# Editing a nanobody against ZapE

The surface this nanobody covers on ZapE, a cell division protein from Actinomycetes, has an acidic loop, an exposed hydrophobic loop and a leucine-rich patch built largely from helices. The binder is a single antibody domain of 121 residues, numbered sequentially like the target and not by an antibody scheme.

Target sequence: MPSDCPGAPRPARAPVEPYGDDTLSELAHCADDDATLDDFDALCRHLEAVHLSQHGPLFGGVPSVFLRGLRPVDDQSVALRLAVLAGRLSDRTIPVQVSGVSLDKLCAPELLTGGYRTTYYRATGRLVALARRHP

Starting binder: QVQLQESGGGVVGPGGSLRLACAFSGRTSNIRYIAWFRQTPGEERDFVAAISRRRGRTSYGDFVEGRFTITRDNAKNTVNLQMNFLKPEDTADYYCAAEVYYFVLFYDTYWGQGTQVTVSS

Co-folded model of the target and the binder:
Amino acid sequence: MPSDCPGAPRPARAPVEPYGDDTLSELAHCADDDATLDDFDALCRHLEAVHLSQHGPLFGGVPSVFLRGLRPVDDQSVALRLAVLAGRLSDRTIPVQVSGVSLDKLCAPELLTGGYRTTYYRATGRLVALARRHP
Amino acid sequence: QVQLQESGGGVVGPGGSLRLACAFSGRTSNIRYIAWFRQTPGEERDFVAAISRRRGRTSYGDFVEGRFTITRDNAKNTVNLQMNFLKPEDTADYYCAAEVYYFVLFYDTYWGQGTQVTVSS
């Protein structure tokens, strides 16, 4: 199965446009064994349920992260936890590839008028920068 | 939620061979790697070998020097470590470990109880 990947397609230089869901899944399938793919809705449900304590991988780093099916986040608790996650990804300079809505639409407009708007803009900017980092 | 059980340890003379097995059960679909580590009393665990669940990629600690081979049997949920040309310095408790992925940047590691390998000089 991995050997059937036709030289894993490379995105055009510096795009912020999301991939289609199927294309993202194919990119994730052909990526390094250590790369990870998550459905965005499932990630958000995990972020509702847990505090962000973590155990890193036992082997290797995390060479890239794939997020499938981005949608605007309107829950403040989830958005703040996603902002923490974006910071951790940025600190490790981990490339992020997405499908669904574009990263500049990650936070629902209601959140961007509230007291944490700077946090949401910073998180979005971090993810956009990581999305421009591709192999 | 992943259980690991090692078997196959024992006593062998220098130059001998042993085959360790690691059986894993429970929520195994999120396992990314199965690995072997070894430990002598008072020391940190040393990496011996690992195999990836998705593509079966293997890696070995430097001290292995081609003497050990890790293989998997996905149908039986087992991973085996064939150890050849054993030396007295290979004497240790050998532990199986499973790396489990939950979601972005969130992992856990499950450990077995260990199996003793003794290479008598």

At the start, the binder's CDR1 and CDR2 loops face the target's acidic D33 and D34, while its framework meets the target's L58 and F59. CDR3 reaches across to the target's L43, L85 and L89. All structures and outcomes here come from computation, and none has been measured in the lab.

1. Are E99Y, Y102H and D108K, together in CDR3, worth making? Probably not: binding is predicted to fall sharply. The binder's E99 packs against the target's P57 and L58 and hydrogen-bonds to the backbone of L58 and F59, while its Y102 and D108 only graze the target. The variant cannot be placed reliably. Losing the glutamate's bonds is a plausible cause, but the edits cannot be separated here.

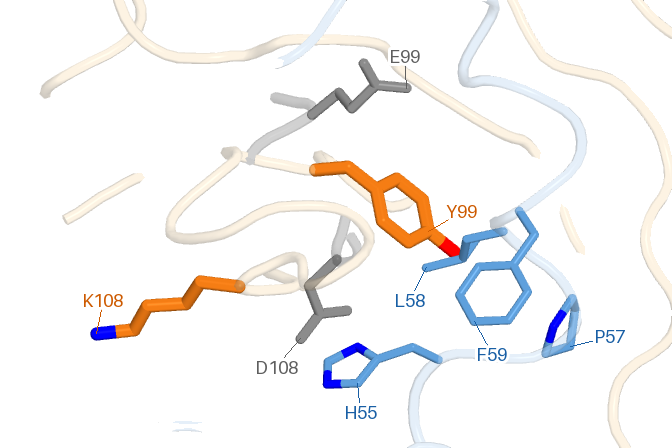
E99Y and D108K near the target's H55, P57, L58 and F59, with old side chains in gray, new ones in orange and target residues in blue. In every panel, a dashed line is a polar contact in that particular model; the text counts only contacts that most of the models share.

2. Is D108Y alone favourable or unfavourable? Strongly unfavourable, by prediction. The binder's D108 merely brushes the target's H55, yet with tyrosine there no dependable complex emerges. So faint a contact does not explain the loss; perhaps the aspartate helps shape CDR3.

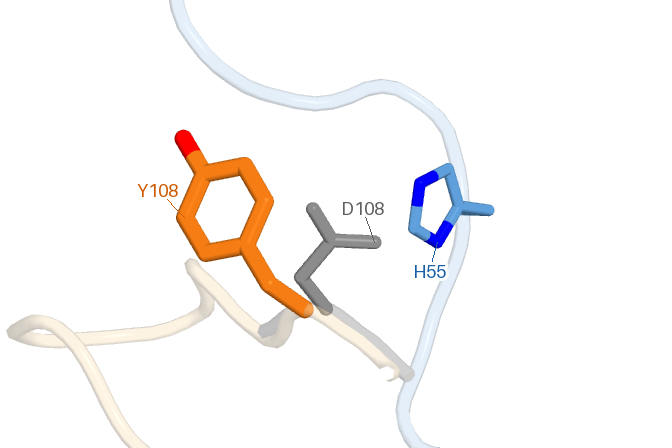
D108Y beside the target's H55.

3. Does combining Y101F, F103I and Y107W help, hurt or do nothing? It hurts predicted binding badly. In CDR3, Y101 hydrogen-bonds to the target's T36 and D38, F103 rests on its L43, H46 and V50, and Y107 lies against its G56, P57 and V62. The edits remove a hydroxyl, replace a flat ring with a branched chain and enlarge another ring. Any of these could be why the binder's position becomes uncertain.

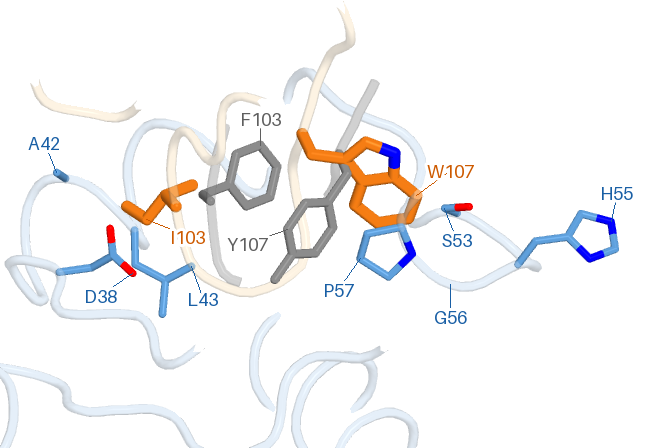
Y107W and F103I with the target's D38, L43, H55, G56 and P57.

4. Is F103Y by itself worth it? Not for binding, where no real change is expected. The tyrosine keeps the target's L43 and H46 but loses V50, and the binder's R54 drops a hydrogen bond to the target's A31 backbone. The site seems to accept either ring, and the starting sequence remains the best design so far.

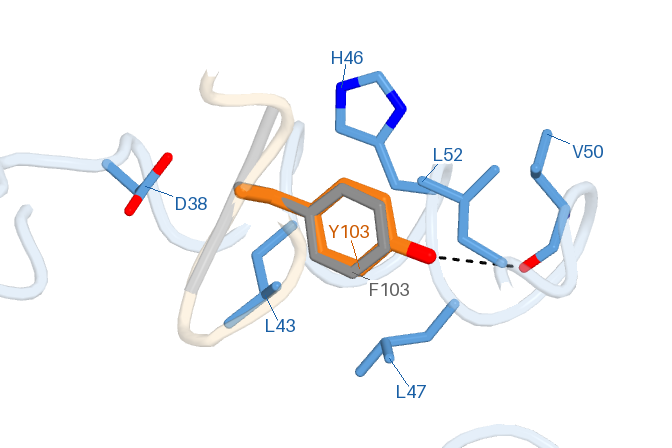
F103Y among the target's L43, H46, V50 and L52.

5. Is E99D favourable or unfavourable? It is computed to be very unfavourable. Aspartate keeps the charge but is one carbon shorter, and the variant finds no convincing fit. The likely lesson is reach: the binder needs glutamate's length to meet the backbone of the target's L58 and F59.

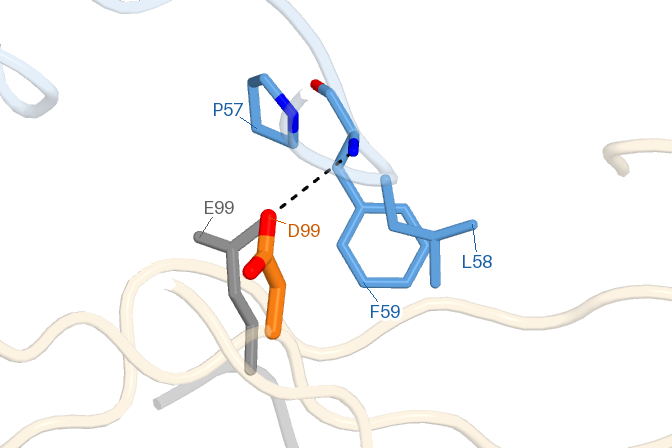
E99D facing the target's P57, L58 and F59.

6. Does S52N, in CDR2, help, hurt or do nothing? It helps, according to the prediction. The serine hydrogen-bonds to the target's D33, whereas the asparagine packs against it. Elsewhere the binder's F103 gains the target's L52, while its R54 and Y107 lose hydrogen bonds to the backbone of the target's A31 and H55, respectively. This mixed exchange does not clearly explain the gain. S52N is carried forward in the best design so far.

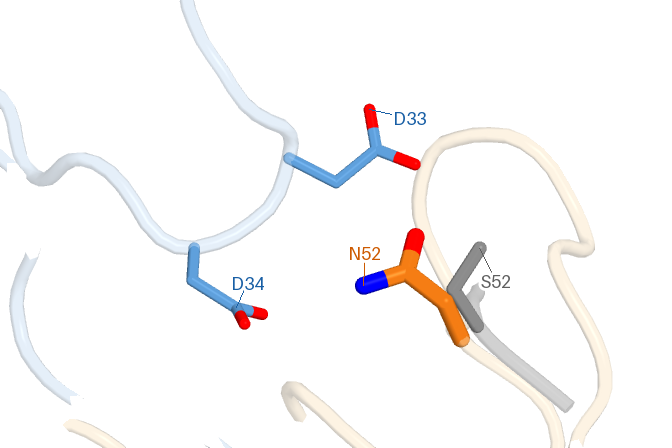
S52N next to the target's D33 and D34.

7. Is E99I worth trying? Probably not, since a steep drop in binding is predicted. The binder's E99 now packs on the target's P57, L58 and F59, which might seem to invite a hydrophobic residue. But isoleucine's side chain cannot hydrogen-bond to their backbone, and no trustworthy arrangement appears. Together with E99D, this suggests the position needs both length and a polar tip.

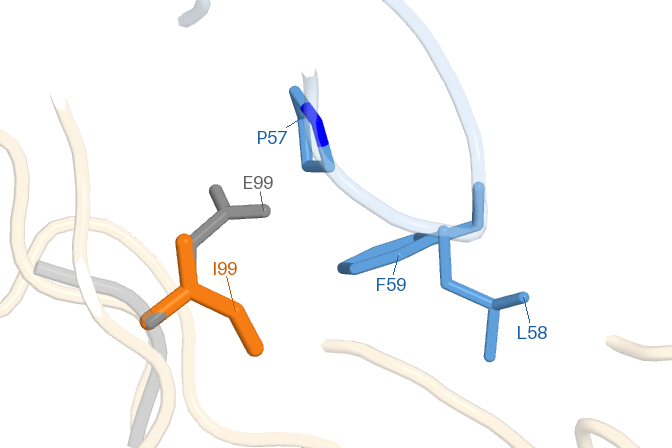
E99I against the target's P57, L58 and F59.

8. Is R57P, in CDR2, favourable or unfavourable? The prediction is heavily unfavourable. In the best design so far, the binder's R57 forms salt bridges with the target's D33 and D34. With proline, the binder has no clear seat. Proline both removes the charge and constrains the backbone, and either could matter.

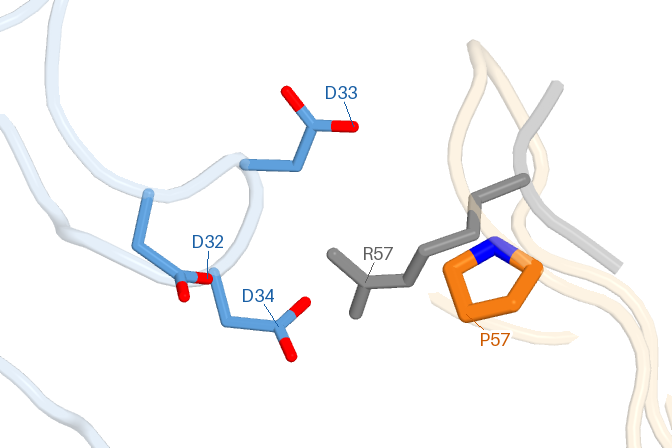
R57P by the target's D32, D33 and D34.

9. Do V104I, L105S and Y107N together help, hurt or do nothing? They are expected to hurt a great deal. The binder's V104 nestles among the target's D38, L43, V65 and L89, its L105 against V62, R88 and L89, and its Y107 against G56, P57 and V62. The modelled complex becomes unreliable. Small polar side chains probably cover this largely hydrophobic surface poorly, though no single edit can be blamed from this variant.

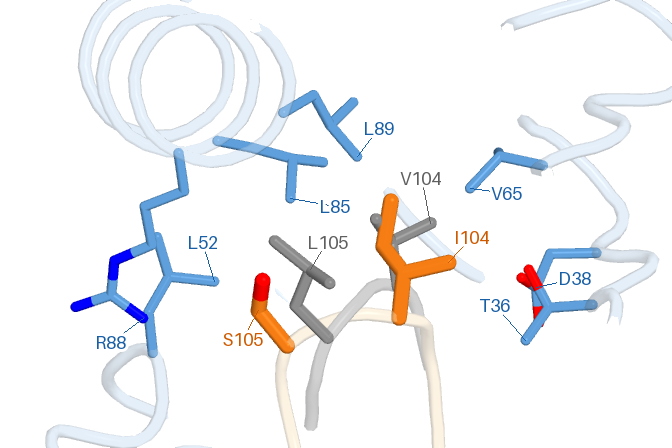
V104I and L105S with the target's D38, V65, L85, R88 and L89.

10. Is Y107N worth making on its own? Probably not; predicted binding falls a long way. This edit is enough to leave the binder's placement in doubt. Asparagine presumably cannot replace the broad ring lying on the target's G56, P57 and V62. That leaves the separate effects of V104I and L105S unknown.

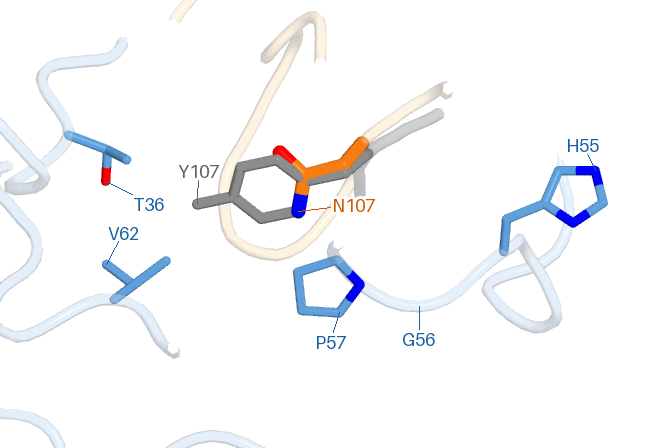
Y107N near the target's G56, P57 and V62.

11. Is the set Y33S, F106L and Y107F favourable or unfavourable? Unfavourable in the prediction, though the binder still docks. In CDR1, S33 keeps the target's F59 but loses the tyrosine's hydrogen bond and packing with D34. L106 keeps the target's L52 and trades S53 and Q54 for L85, while F107 keeps G56 and trades P57 and V62 for L58. The binder's N52 gains a hydrogen bond to the target's D34, but its E99 loses one to L58. The loss may be spread across these shifts.

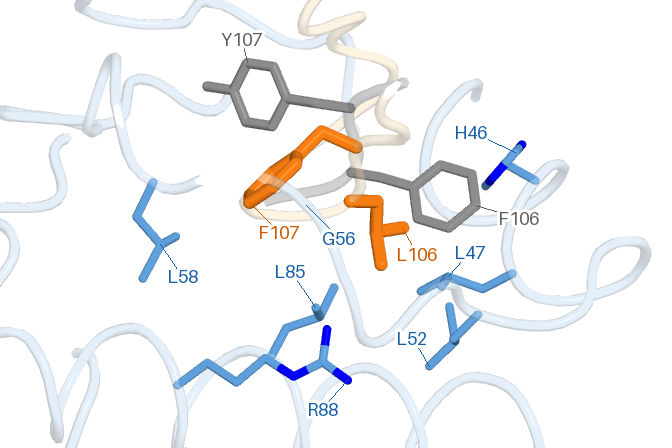
Y107F and F106L with the target's L52, G56, L58 and L85.

12. Do A50Y, R55M and Y101S help, hurt or do nothing as a group? They hurt severely, as modelled. The binder's small A50 sits against the target's F59, where tyrosine may be crowded. Methionine cannot keep the salt bridge from the binder's R55 to the target's D33, and serine probably falls short of the target's T36 and D38, which Y101 reaches. With no credible complex to inspect, each remains a suspect.

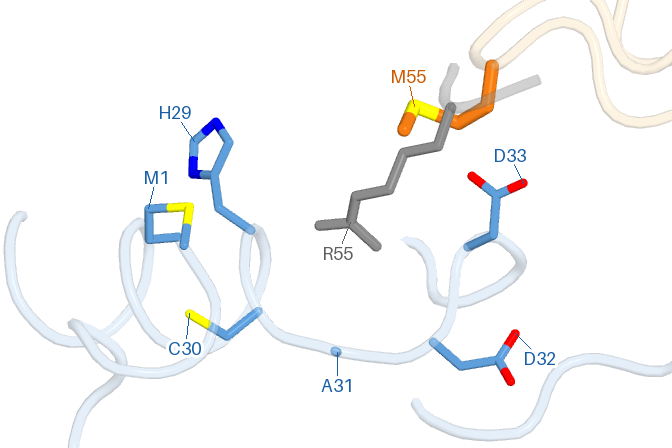
R55M beside the target's H29, A31, D32 and D33.

13. Is R57A worth it? Probably not, as a large loss of binding is predicted. Alanine gives up the salt bridges to the target's D33 and D34 without proline's backbone constraint, and the binder again lacks a settled position. The arginine side chain itself therefore seems to matter, most likely for its charge and reach.

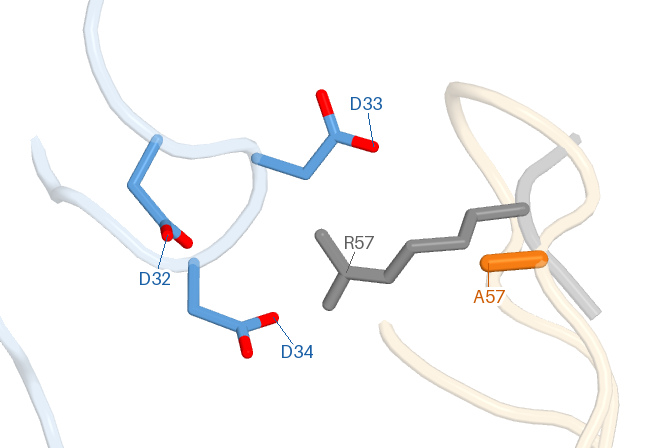
R57A opposite the target's D32, D33 and D34.

14. Are R55Y, L105I and Y107R favourable or unfavourable together? Deeply unfavourable, the prediction says. The binder loses the positive charge that R55 offers the target's D33, changes the branching of L105 against V62, R88 and L89, and puts a charge where Y107 meets P57 and V62. No well-defined complex results, and the cost cannot be divided among the edits.

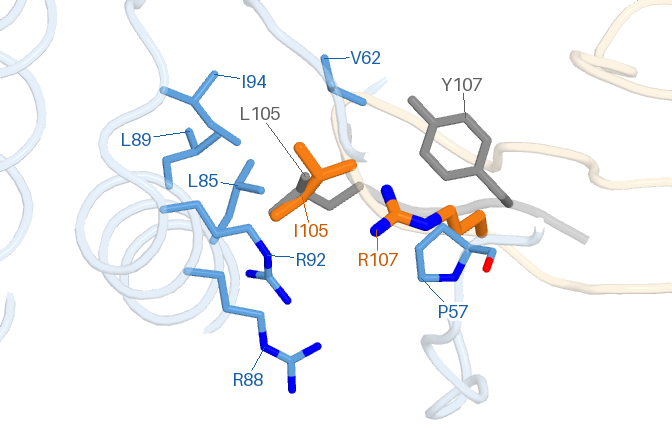
L105I and Y107R with the target's P57, V62, R88 and L89.

15. Do Y33R, F103Y and F106S together help, hurt or do nothing? They help predicted binding. The binder's R33 forms a salt bridge with the target's D34 in place of the tyrosine's hydrogen bond, keeps its packing on F59 and adds a bond to the F59 backbone. Y103 exchanges the target's V50 for L47. S106 gives up packing along the target's L52, S53 and Q54 for a hydrogen bond to the S53 backbone. The binder's N52 also gains bonds to the target's D33 and D34, although its A35 and F37 slip off F59. Better polar pairing may explain the gain, but no edit earns individual credit, and F103Y alone looked neutral earlier. All three join S52N in the best design so far.

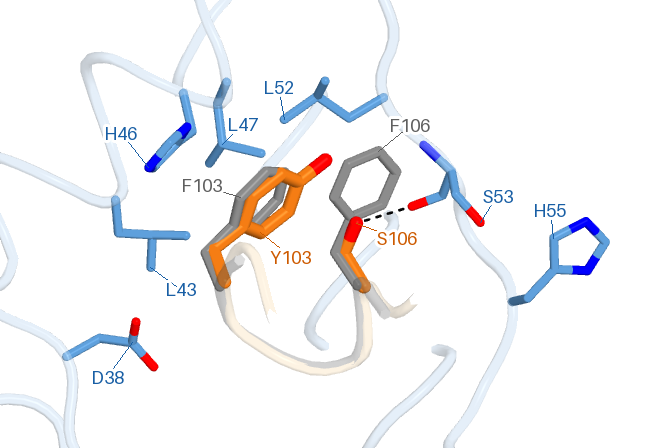
F103Y and F106S with the target's L43, H46, L47, L52 and S53.

16. Is Y107T worth making? Probably not; binding is expected to weaken greatly. The binder's Y107 covers the target's G56, P57 and V62, and its backbone now hydrogen-bonds to S53 and H55. Threonine only skims S53 and H55, and the binder's packing around the target's L58 and F59 rearranges. As with asparagine, a small side chain seems unable to stand in for the ring.

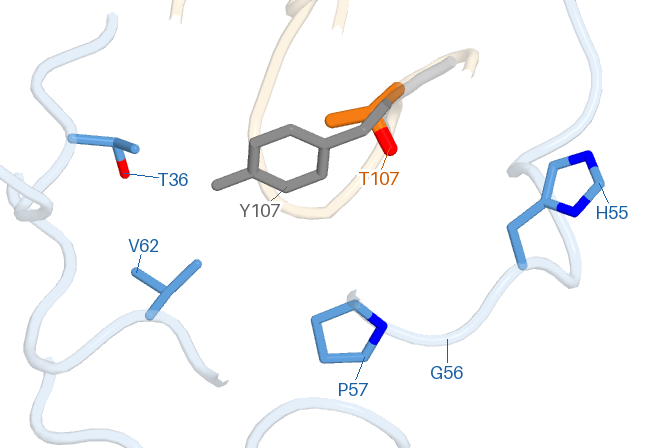
Y107T near the target's H55, G56, P57 and V62.

The best design overall is variant 15, carrying Y33R, S52N, F103Y and F106S. Its predicted binding is far better than that of the start, though its modelled interface is only moderately certain.

Final binder: QVQLQESGGGVVGPGGSLRLACAFSGRTSNIRRIAWFRQTPGEERDFVAAINRRRGRTSYGDFVEGRFTITRDNAKNTVNLQMNFLKPEDTADYYCAAEVYYYVLSYDTYWGQGTQVTVSS

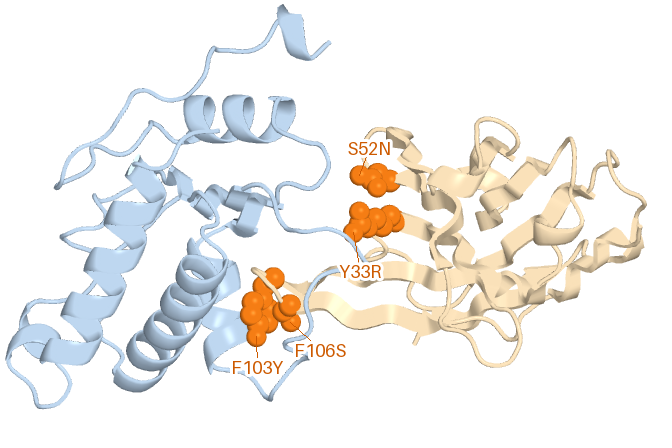
The whole final complex, with the target in pale blue, the binder in pale orange and the side chains that differ from the start as orange spheres.

So what does this target want? At its acidic loop, D32 to D34, the predictions favor positive charge and hydrogen-bond donors. The binder supplies arginines at 33, 54, 55 and 57 and asparagine at 52, with single edits supporting R57 and N52 most directly.

Along the target's G56 to V62, they favor glutamate at binder position 99 to reach the backbone and tyrosine at 107 to cover the surface. For the leucine-rich patch, the better designs keep phenylalanine or tyrosine at 103, with V104 and L105 alongside. Nearby, the binder's Y101 bonds to the target's T36 and D38, and its S106 to the S53 backbone. Positions 33, 101 and 104 to 106 were changed only in combinations, so their preferences are less sure.

The predictions argue against removing the binder's R57, shortening E99 or making it hydrophobic, and shrinking Y107 to a small polar residue. They also caution against treating a lightly touching position as free, since D108Y alone is predicted to be very costly.